# Antibody Fv replacements against a bacterial methyltransferase

Target, a bacterial methyltransferase (possibly a single domain): MSNDTATATTTQSTWVASGPAGAVGSIHRTGDGFAIRVGREADYHGAYPTLDVAKRAMHAALGPGADRPEFTEH

Starting Fv, numbered sequentially along each chain: VH: EVQLVESGGGLVQPGGSLRLSCAASGLTVSSYQMSWVRQAPGKGLEWVSVFYRNGKTYNADSVKGRFTISRDNSKNTLYLQMNSLRAEDTAVYYCARMIPVRGMDVWGQGTTVTVSS VL: DIQMTQSPSSLSASVGDRVTITCRASQSVGENLNWYQQKPGKAPKLLIYAAKFLQSGVPSRFSGSGSGTDFTLTISSLQPEDFAIYYCQEENHGKARYTFGPGTKVDIK

In silico complex, binder last:
């Protein structure tokens, strides 16, 4: 059967980055790339080519000594 | 269009002080990690100082205790206060926007500091 | 601290040549390695970030590869406007460390 509907595939568009004290930012898919937001008040920034690079960029943006955040997709 | 314009360079004697400015247009300095990089005559690039988005600042060991990076958000301007200047601080000083993991993607044209008797 | 070296320190090549420049770090930097071009009297310009990704607006004849301690910048077909000095740079945000290599000068024959 060519019309299999057993599992709907949704395009993931947002990942929340969580640190020890809660959310520290998020990653949003932007067309063919990814942008990051640090904290709650920053605009989304960057055009990262892959999710893995965006995750590294989120960690880097937290600065010296910050733990790598955990990412939860929505 | 995004621009960074450095100013405040000049001739200064050893032990003197100088404050460099980096005026930004087309970007908000408080939204980005900002850095100073210098280049002595005929030499390579040397990172000097960084201002993180979280407000923390760090200096290269060669300038620690003598240089202070700061910003004034109301003027959209980054600063480098340079004290106790030495001959080896003679360089072109660039400010740059740093995008984490993407490098320094916007640079000013530089301002020249000459430390000489 | 981290030592960054580049090889060769200078080279001359003809238009159309394939040029390869290497950068070595004294410790692993993962893929956190950028390449910059600087023409005489101008500010540096970002070419490659994260070892292999081309910055927007940079010609596709530029490419980067490597990870860990050994990295290369390749110009597949050298053009007259590629006369410049090329710098590698590591980034380590955990240590607030952003060390540049010493540069490689490319002259056009």
């Amino acid at each position: 059967m060519s019309n299999d509907t057993a599992t709907a595939t949704t395009t993931q568009s947002t990942w929340v980055a969580s640190g020890p004290a809660g959310a520290v930012g998020s990653i949003h898919r932007t067309g063919d790339g990814f942008a990051i937001r640090v904290g709650r008040e920053a605009d989304y920034h960057g055009a990262y080519p892959t999710l893995d690079v965006a995750k590294r960029a989120m960690h880097a943006a937290l600065g010296p000594g910050a733990d790598r955040p955990e990412f939860t997709e929505h | 269009e995004v621009q960074l314009v450095e100013s405040g360079g000049g001739l200064v004697q050893p032990g003197g002080s100088l404050r460099l400015s980096c005026a930004a247009s087309g970007l908000t300095v408080s939204s980005y990690q900002m850095s100073w990089v210098r280049q002595a005559p005929g030499k390579g690039l040397e990172w000097v100082s960084v201002f993180y988005r979280n407000g923390k600042t760090y200096n290269a060991d060669s300038v620690k205790g003598r240089f202070t990076i700061s910003r004034d958000n109301s003027k959209n301007t980054l600063y480098l206060q340079m004290n106790s200047l030495r001959a080896e601080d003679t360089a072109v000083y660039y400010c740059a926007r740093m995008i984490p993991v993407r490098g320094m993607d916007v640079w000013g044209q530089g301002t020249t500091v000459t430390v000489s008797s | 601290d981290i030592q960054m070296t580049q090889s060769p320190s200078s080279l001359s090549a003809s238009v159309g040549d394939r040029v390869t420049i290497t950068c070595r770090a004294s410790q692993s930097v993962g893929e956190n390695l950028n390449w910059y071009q600087q023409k005489p009297g101008k500010a540096p310009k970002l070419l490659i970030y994260a070892a292999k990704f081309l910055q927007s607006g940079v010609p596709s004849r530029f490419s980067g590869s490597g990870s860990g301690t050994d990295f290369t910048l390749t110009i597949s077909s050298l053009q007259p406007e590629d006369f410049a000095i090329y710098y590698c740079q590591e980034e380590n945000h955990g240590k607030a460390r952003y060390t540049f290599g010493p540069g490689t000068k490319v002259d056009i024959k």

All structures and changes in binding described here were computed, not measured.

## Round 1: VL Asn32Asp + VL His93Tyr

VL Asn32 in CDR-L1 only grazed target Arg56, and VL His93 in CDR-L3 rested against target Ala60. Predicted affinity after the replacements stood above that of the starting design, and this variant became the template, the best design so far and the basis for further replacements.

Asp32 formed a salt bridge with Arg56, while Tyr93 kept the contact with Ala60. Either the charge pairing or the larger ring could have helped.

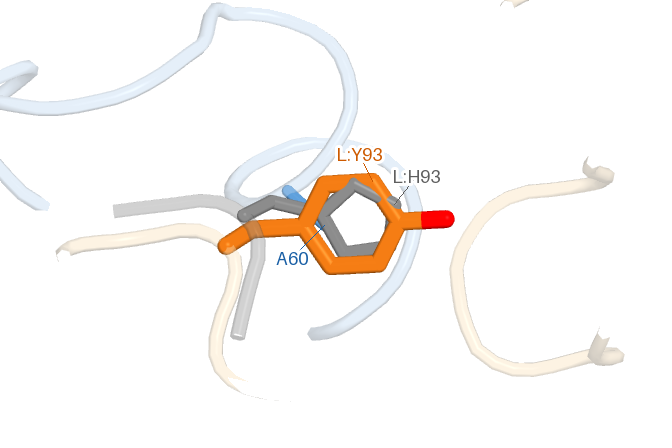
VL His93Tyr beside target Ala60, with the old side chain in gray, the new one in orange and the target in blue. Throughout, dashed lines are the polar contacts of just the one model drawn; the discussion ignores those that don't recur across predictions.

## Round 2: VL Tyr49Val

VL Tyr49, a framework residue, lay against target Pro49. When the replacement was modeled, the complex was strongly destabilized, so the tyrosine stayed.

Valine made no lasting contact, and nearby VL Phe53 lost touch with target Val53. Aromatic rings stack well on proline, and valine was probably too short to substitute.

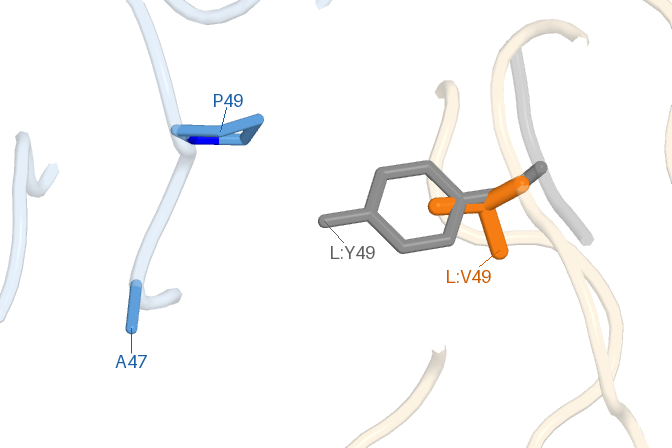
VL Tyr49Val with target Ala47 and Pro49.

## Round 3: VH Tyr52Arg + VH Pro100Gly

VH Tyr52 in CDR-H2 covered target Gly63 and Pro64. VH Pro100 in CDR-H3 touched target Ala57 and Ala61, and its backbone hydrogen-bonded to target Tyr48. In terms of predicted binding, the pair was a large step backward from the template and was dropped.

The complex could not be modeled reliably, leaving the new contacts unknown. Glycine may have loosened CDR-H3, or arginine may have suited the uncharged target loop poorly.

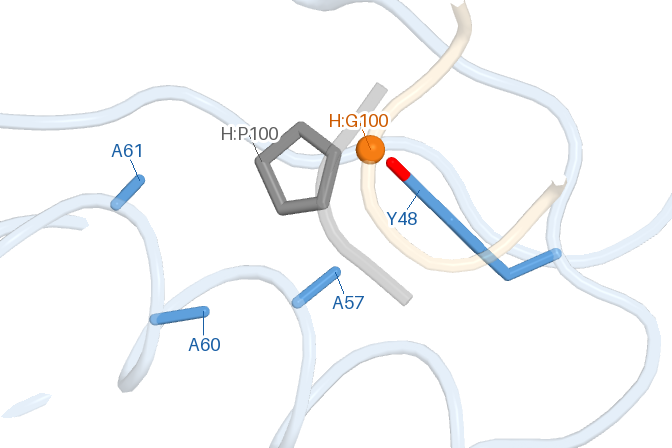
VH Pro100Gly with target Tyr48, Ala57, Ala60 and Ala61.

## Round 4: VH Pro100Arg + VL Tyr93Leu

VH Pro100 met target Tyr48, Ala57 and Ala61, and VL Tyr93 met target Ala60. With these replacements in the binder, the complex was expected to be far less stable, and neither was kept.

Arg100 preserved the proline's contacts and added a salt bridge to target Glu41, while Leu93 still reached Ala60. VH Tyr52, however, came away from target Gly63 and Pro64. The new salt bridge may not have repaid the loss of proline's rigidity or of the aromatic ring.

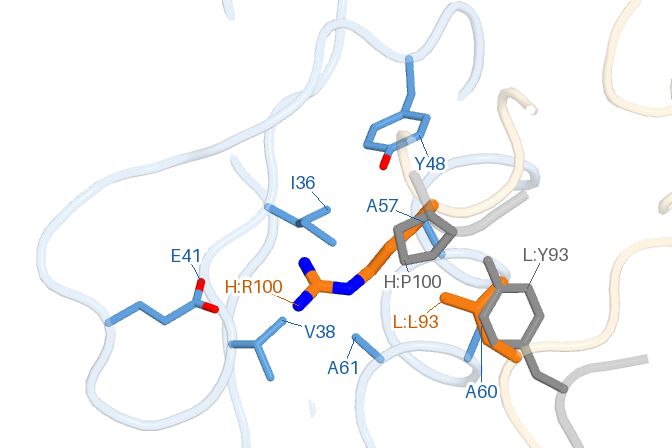
VH Pro100Arg + VL Tyr93Leu with target Glu41, Tyr48, Ala57, Ala60 and Ala61.

## Round 5: VL Tyr93Phe

VL Tyr93 sat against Ala60 on the target's helix. Here the replacement raised predicted binding, and it entered the template.

Phenylalanine held the same contact, and VH Arg53 settled against target Glu41. The tyrosine hydroxyl had no evident partner, so a purely nonpolar ring probably suited the alanine's methyl group better.

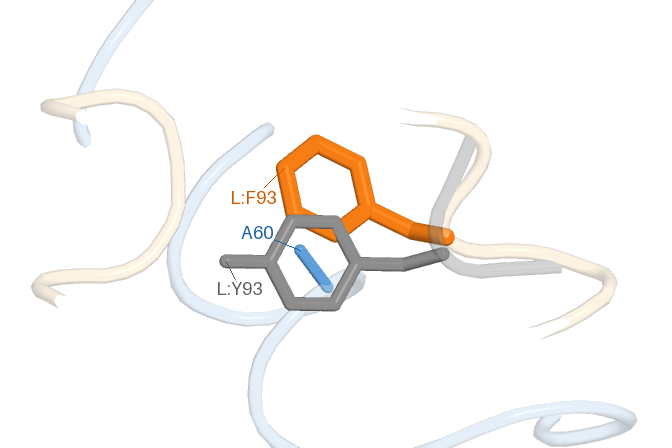
VL Tyr93Phe with target Ala60.

## Round 6: VL Gly94Gln

VL Gly94 in CDR-L3 brushed target Pro64 and Gly65. The variant was computed to bind about as strongly as the template, which was left unchanged.

Glutamine hydrogen-bonded to target His59 and the backbone of Gly65. Such bonds may only just have offset the cost of displacing water and ordering a flexible side chain.

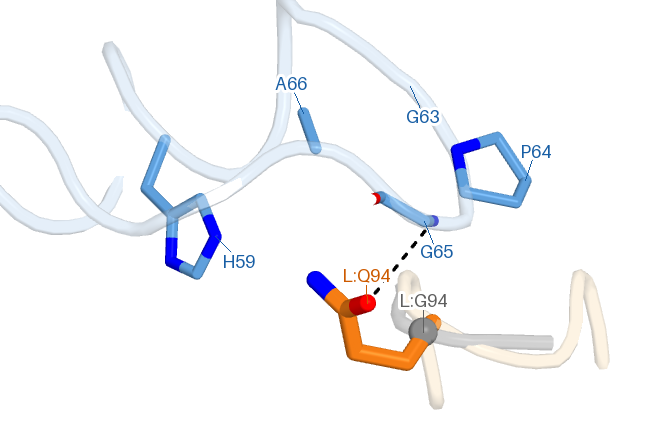
VL Gly94Gln with target His59, Pro64 and Gly65.

## Round 7: VH Tyr58Ile + VL Asp32Gly

VH Tyr58 in CDR-H2 leaned on target Pro64, and VL Asp32 paired with target Arg56. Predicted affinity after the replacements stood far below that of the template, and both were discarded.

Ile58 hardly reached Pro64, and Gly32 had no stable contact. New hydrogen bonds from VH Asn54 and Lys56 to the target backbone apparently could not make up for the missing ring and polar side chain.

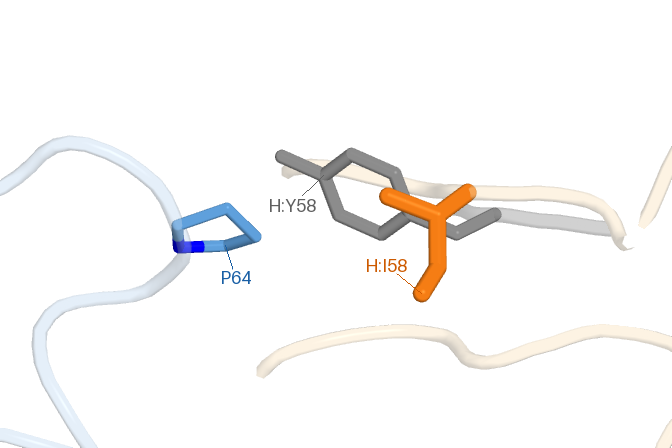
VH Tyr58Ile with target Pro64.

## Round 8: VH Gln33Trp

VH Gln33 in CDR-H1 had no persistent contact with the target. When the replacement was modeled, the complex was stabilized, and the variant became the template.

Tryptophan covered target Ala60 and Ala61, and VL Glu31 gained a backbone hydrogen bond with target Arg56. VH Tyr52 drew back from target Gly63 and Pro64, and VH Pro100 from target Ala57. Alanines leave room on a helix face, and the broad indole ring probably filled it.

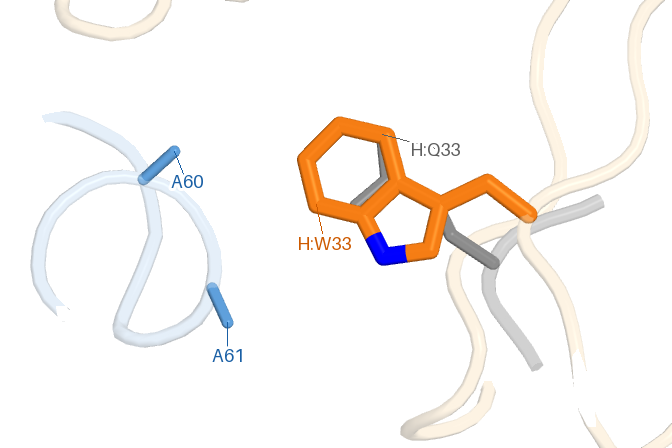
VH Gln33Trp with target Ala60 and Ala61.

## Round 9: VH Tyr32Asn + VL Phe53Met

VH Tyr32 in CDR-H1 had no steady partner in this template, whereas VL Phe53 in CDR-L2 spanned target Pro49, Thr50 and Val53. For predicted binding, the pair was a major setback, and the template stood.

Asn32 also found no partner, Met53 touched only Pro49, and VH Trp33 shifted from target Ala60 toward His45. The slimmer methionine likely covered its patch less well, though VH Tyr32 may also have supported its tryptophan neighbor.

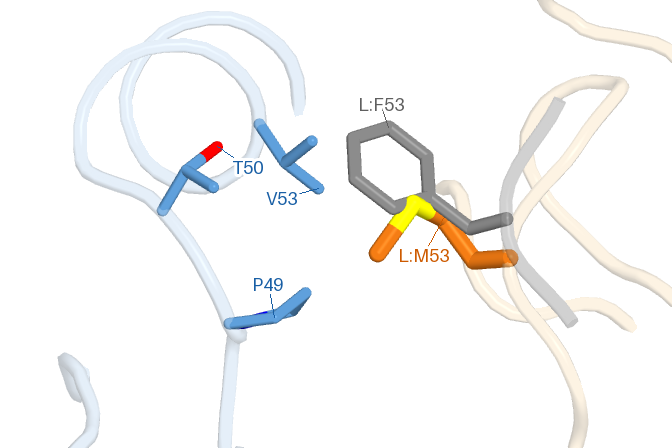
VL Phe53Met with target Pro49, Thr50 and Val53.

## Round 10: VH Tyr52Asp

VH Tyr52 now only skimmed target Ala60, Gly63 and Pro64. With aspartate in its place, the complex was expected to be less stable, so tyrosine was retained.

Asp52 made no sustained contact, and VL Glu31 lost its backbone hydrogen bond with target Arg56, although VH Asn54 gained a bond to the backbone of target Ala61. A charge without a partner was probably unfavorable beside this largely nonpolar surface.

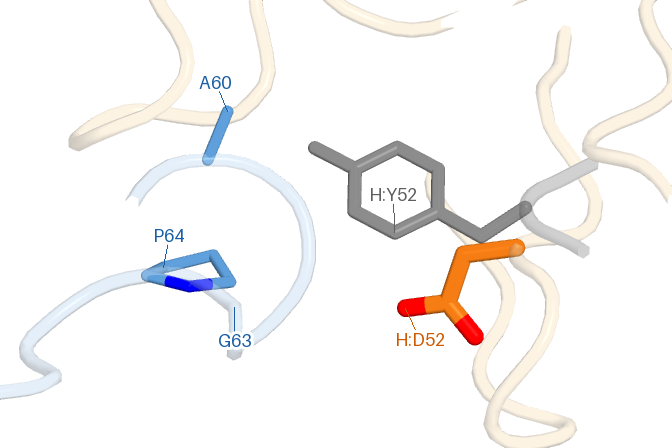
VH Tyr52Asp with target Ala60, Gly63 and Pro64.

## Round 11: VH Arg53Lys + VH Tyr58Gly

VH Arg53 in CDR-H2 lay along target Glu41 and His45, with a salt bridge to the former and a hydrogen bond to the latter. VH Tyr58 contacted target Pro64. Here the replacements lowered predicted binding and were not adopted.

Lysine kept only the salt bridge, and glycine left Pro64. Losing either flat group, the guanidinium or the ring, could explain the decline.

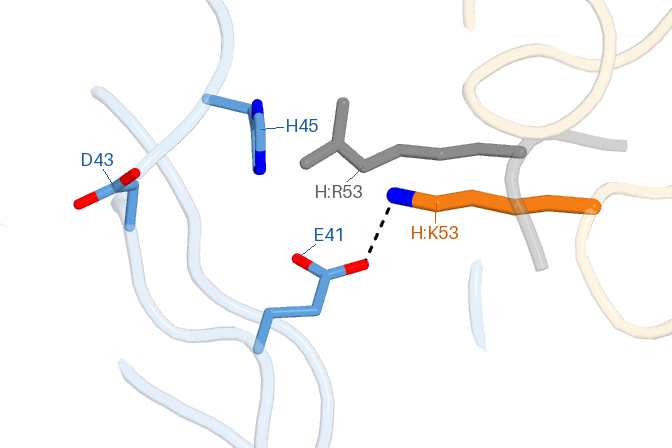
VH Arg53Lys with target Glu41, Asp43 and His45.

## Round 12: VL Phe53Tyr

VL Phe53 lay across target Pro49, Thr50 and Val53. On evaluation, the variant was predicted to bind about as strongly as the template, and phenylalanine remained.

Tyrosine touched the same residues. The ring seemed to be what mattered, with the hydroxyl tolerated but unused.

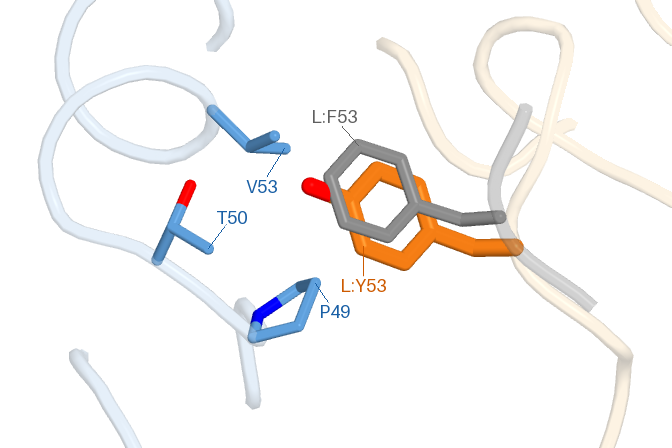
VL Phe53Tyr with target Pro49, Thr50 and Val53.

## Round 13: VH Ile99Glu + VL Gly94Gln

VH Ile99 in CDR-H3 rested on target Tyr48, and VL Gly94 lightly touched target Pro64 and Gly65. Computed affinity after the replacements stood above that of the template, and both were carried forward.

Gln94 again bonded to target His59 and Gly65, while Glu99 only grazed target His45, Gly46 and Tyr48. VH Ser31 gained a backbone hydrogen bond with His45 as VH Arg53 lost its bond there, and VH Pro100 returned to target Ala57. Gln94 alone had been neutral on an earlier template, which suggested a role for Glu99 or the combination, but the glutamate's own contacts did not explain the gain.

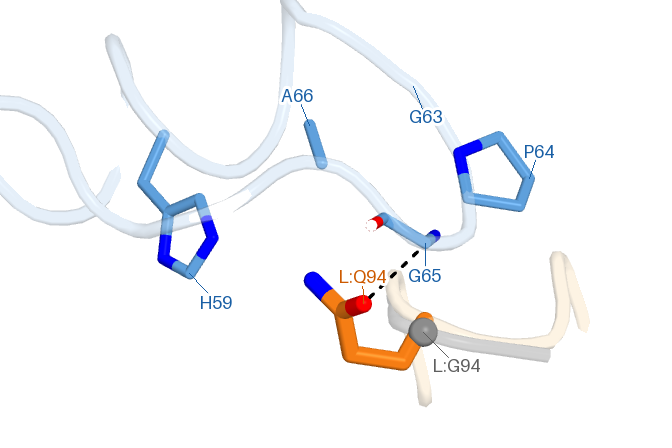
VL Gly94Gln with target His59, Pro64 and Gly65.

## Round 14: VL Asp32Asn

VL Asp32 formed a salt bridge with target Arg56. When the return to asparagine was modeled, the stability of the complex was essentially unaffected, and the template kept aspartate.

Asn32 hydrogen-bonded to Arg56. A neutral polar partner appeared sufficient here, perhaps because VL Glu31 already supplied a countercharge.

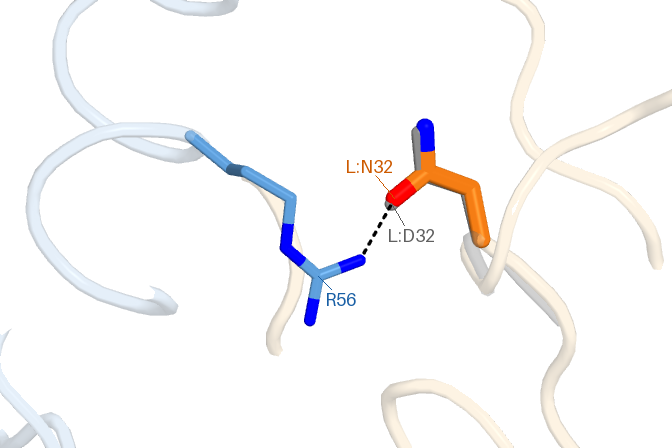
VL Asp32Asn with target Arg56.

## Round 15: VH Trp33Met

VH Trp33 covered target Ala60 and Ala61. In terms of predicted binding, methionine was a long step back from the template and was rejected.

Met33 had no lasting contact, and VH Ser31 and Arg53 lost contacts with target His45, although VH Tyr52 returned to target Gly63 and Pro64. Since glutamine had not engaged the alanines either, the site probably needed a broad ring more than hydrophobicity alone.

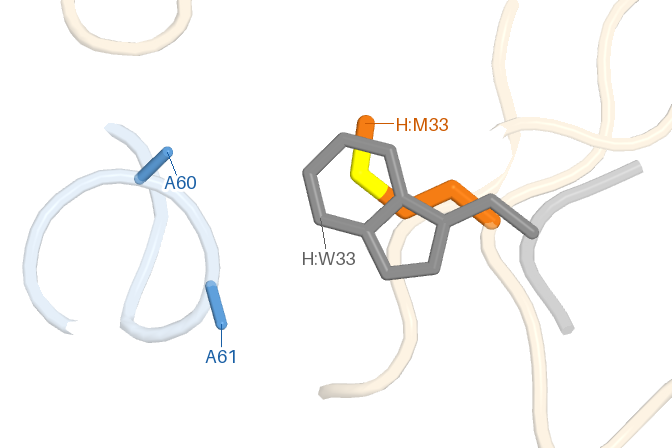
VH Trp33Met with target Ala60 and Ala61.

## Round 16: VH Glu99Ile + VH Val101Gly

In CDR-H3, VH Glu99 skirted target His45, Gly46 and Tyr48, and VH Val101 nestled against target Arg56 and Ala57. Had the binder acquired these replacements, the complex was expected to be much less stable, so the template was kept.

Ile99 made only glancing contact with Tyr48, as did Gly101 with target Val53 and Ala57. VH Trp33 and Pro100 also lost contacts on the helix. Removing valine likely left a gap and loosened the loop, though the reversal at VH position 99 may have contributed.

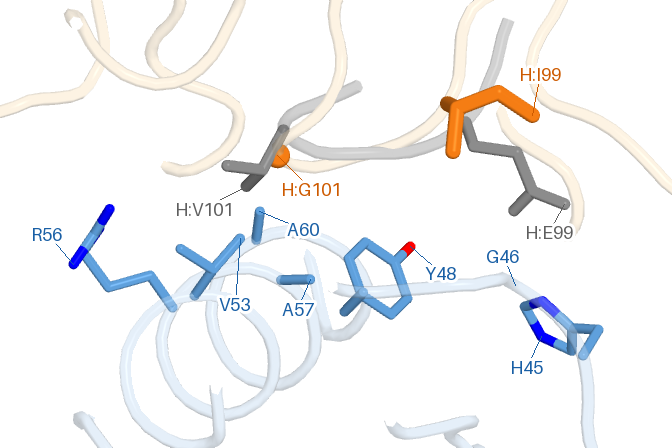
VH Glu99Ile + VH Val101Gly with target His45, Tyr48, Val53, Arg56 and Ala57.

## Round 17: VH Pro100Leu + VL Asp32Ser

VH Pro100 touched target Ala57 and bonded through its backbone to target Tyr48, while VL Asp32 paired with target Arg56. Here the replacements sharply lowered predicted binding, and neither was retained.

Leu100 kept the proline's contacts and also reached target Ala60 and Ala61, but VH Trp33 lost Ala60, and Ser32 scarcely met Arg56. Leucine may have crowded the tryptophan or relaxed the loop, and serine may have been too short.

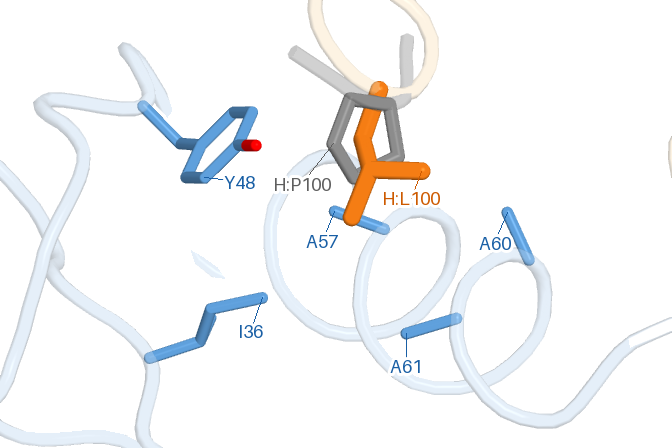
VH Pro100Leu with target Tyr48, Ala57, Ala60 and Ala61.

## Round 18: VH Arg53Lys + VH Tyr58Leu

VH Arg53 lay against target His45 and formed a salt bridge with target Glu41, and VH Tyr58 rested on target Pro64. This variant was computed to bind more weakly than the template and was set aside.

Lysine again kept just the salt bridge, leucine only brushed Pro64, and VH Ser31 lost its bond with His45. Matching charge and hydrophobicity was apparently not enough, although the two effects could not be separated.

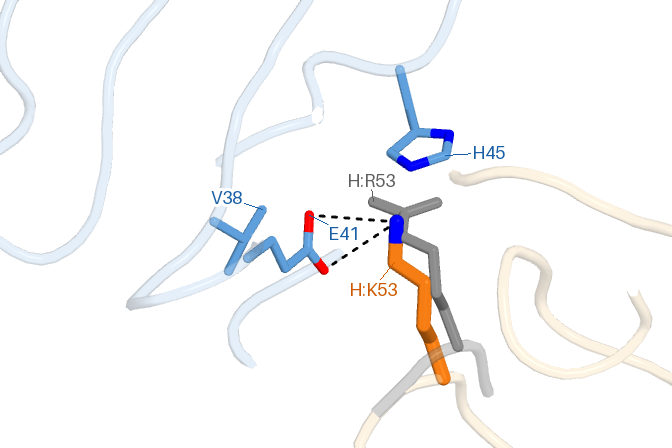
VH Arg53Lys with target Val38, Glu41 and His45.

## Final design

The best design overall came from round 13 and carried VH Gln33Trp + VH Ile99Glu + VL Asn32Asp + VL His93Phe + VL Gly94Gln. Its interface was modeled with confidence, and it was predicted to bind far more strongly than the starting Fv.

Final sequences: VH: EVQLVESGGGLVQPGGSLRLSCAASGLTVSSYWMSWVRQAPGKGLEWVSVFYRNGKTYNADSVKGRFTISRDNSKNTLYLQMNSLRAEDTAVYYCARMEPVRGMDVWGQGTTVTVSS VL: DIQMTQSPSSLSASVGDRVTITCRASQSVGEDLNWYQQKPGKAPKLLIYAAKFLQSGVPSRFSGSGSGTDFTLTISSLQPEDFAIYYCQEENFQKARYTFGPGTKVDIK

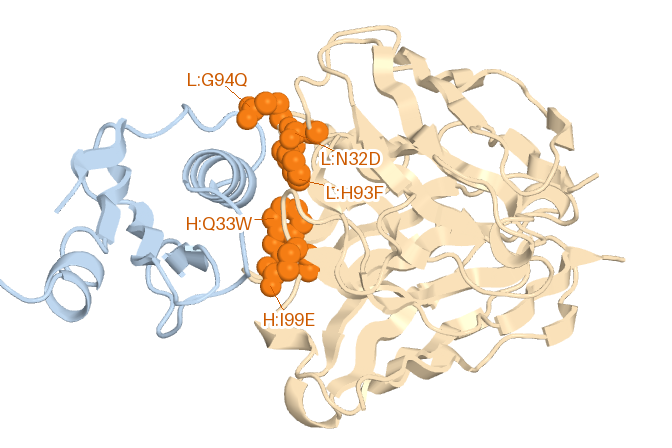
The whole final complex, with the target in pale blue, the binder in pale orange and side chains that differ from the start as orange spheres.

## What the target wanted from a binder

The predictions favored broad nonpolar rings over the target's helix: VH Trp33 on Ala60 and Ala61, and VL Phe93 on Ala60. Aromatics also suited the target's prolines, with VL Tyr49 and phenylalanine or tyrosine at VL position 53 around Pro49, and VH Tyr58 and Tyr52 at or near Pro64. In CDR-H3, the favored designs kept VH Pro100 and Val101 against the helix, though both were only ever replaced alongside other residues. VH Arg102, which met target Ala47 and Tyr48, went untested.

Among polar contacts, the models favored VL Glu31 with aspartate or asparagine at VL position 32 facing target Arg56, and VH Arg53 across target Glu41 and His45. VH Glu99 and VL Gln94 were favored as a pair.

The predictions argued against trading interface rings for smaller or more flexible side chains, putting glycine at contact positions, or placing an unpaired charge at VH position 52. An added hydrogen bond or salt bridge did not by itself ensure better predicted binding.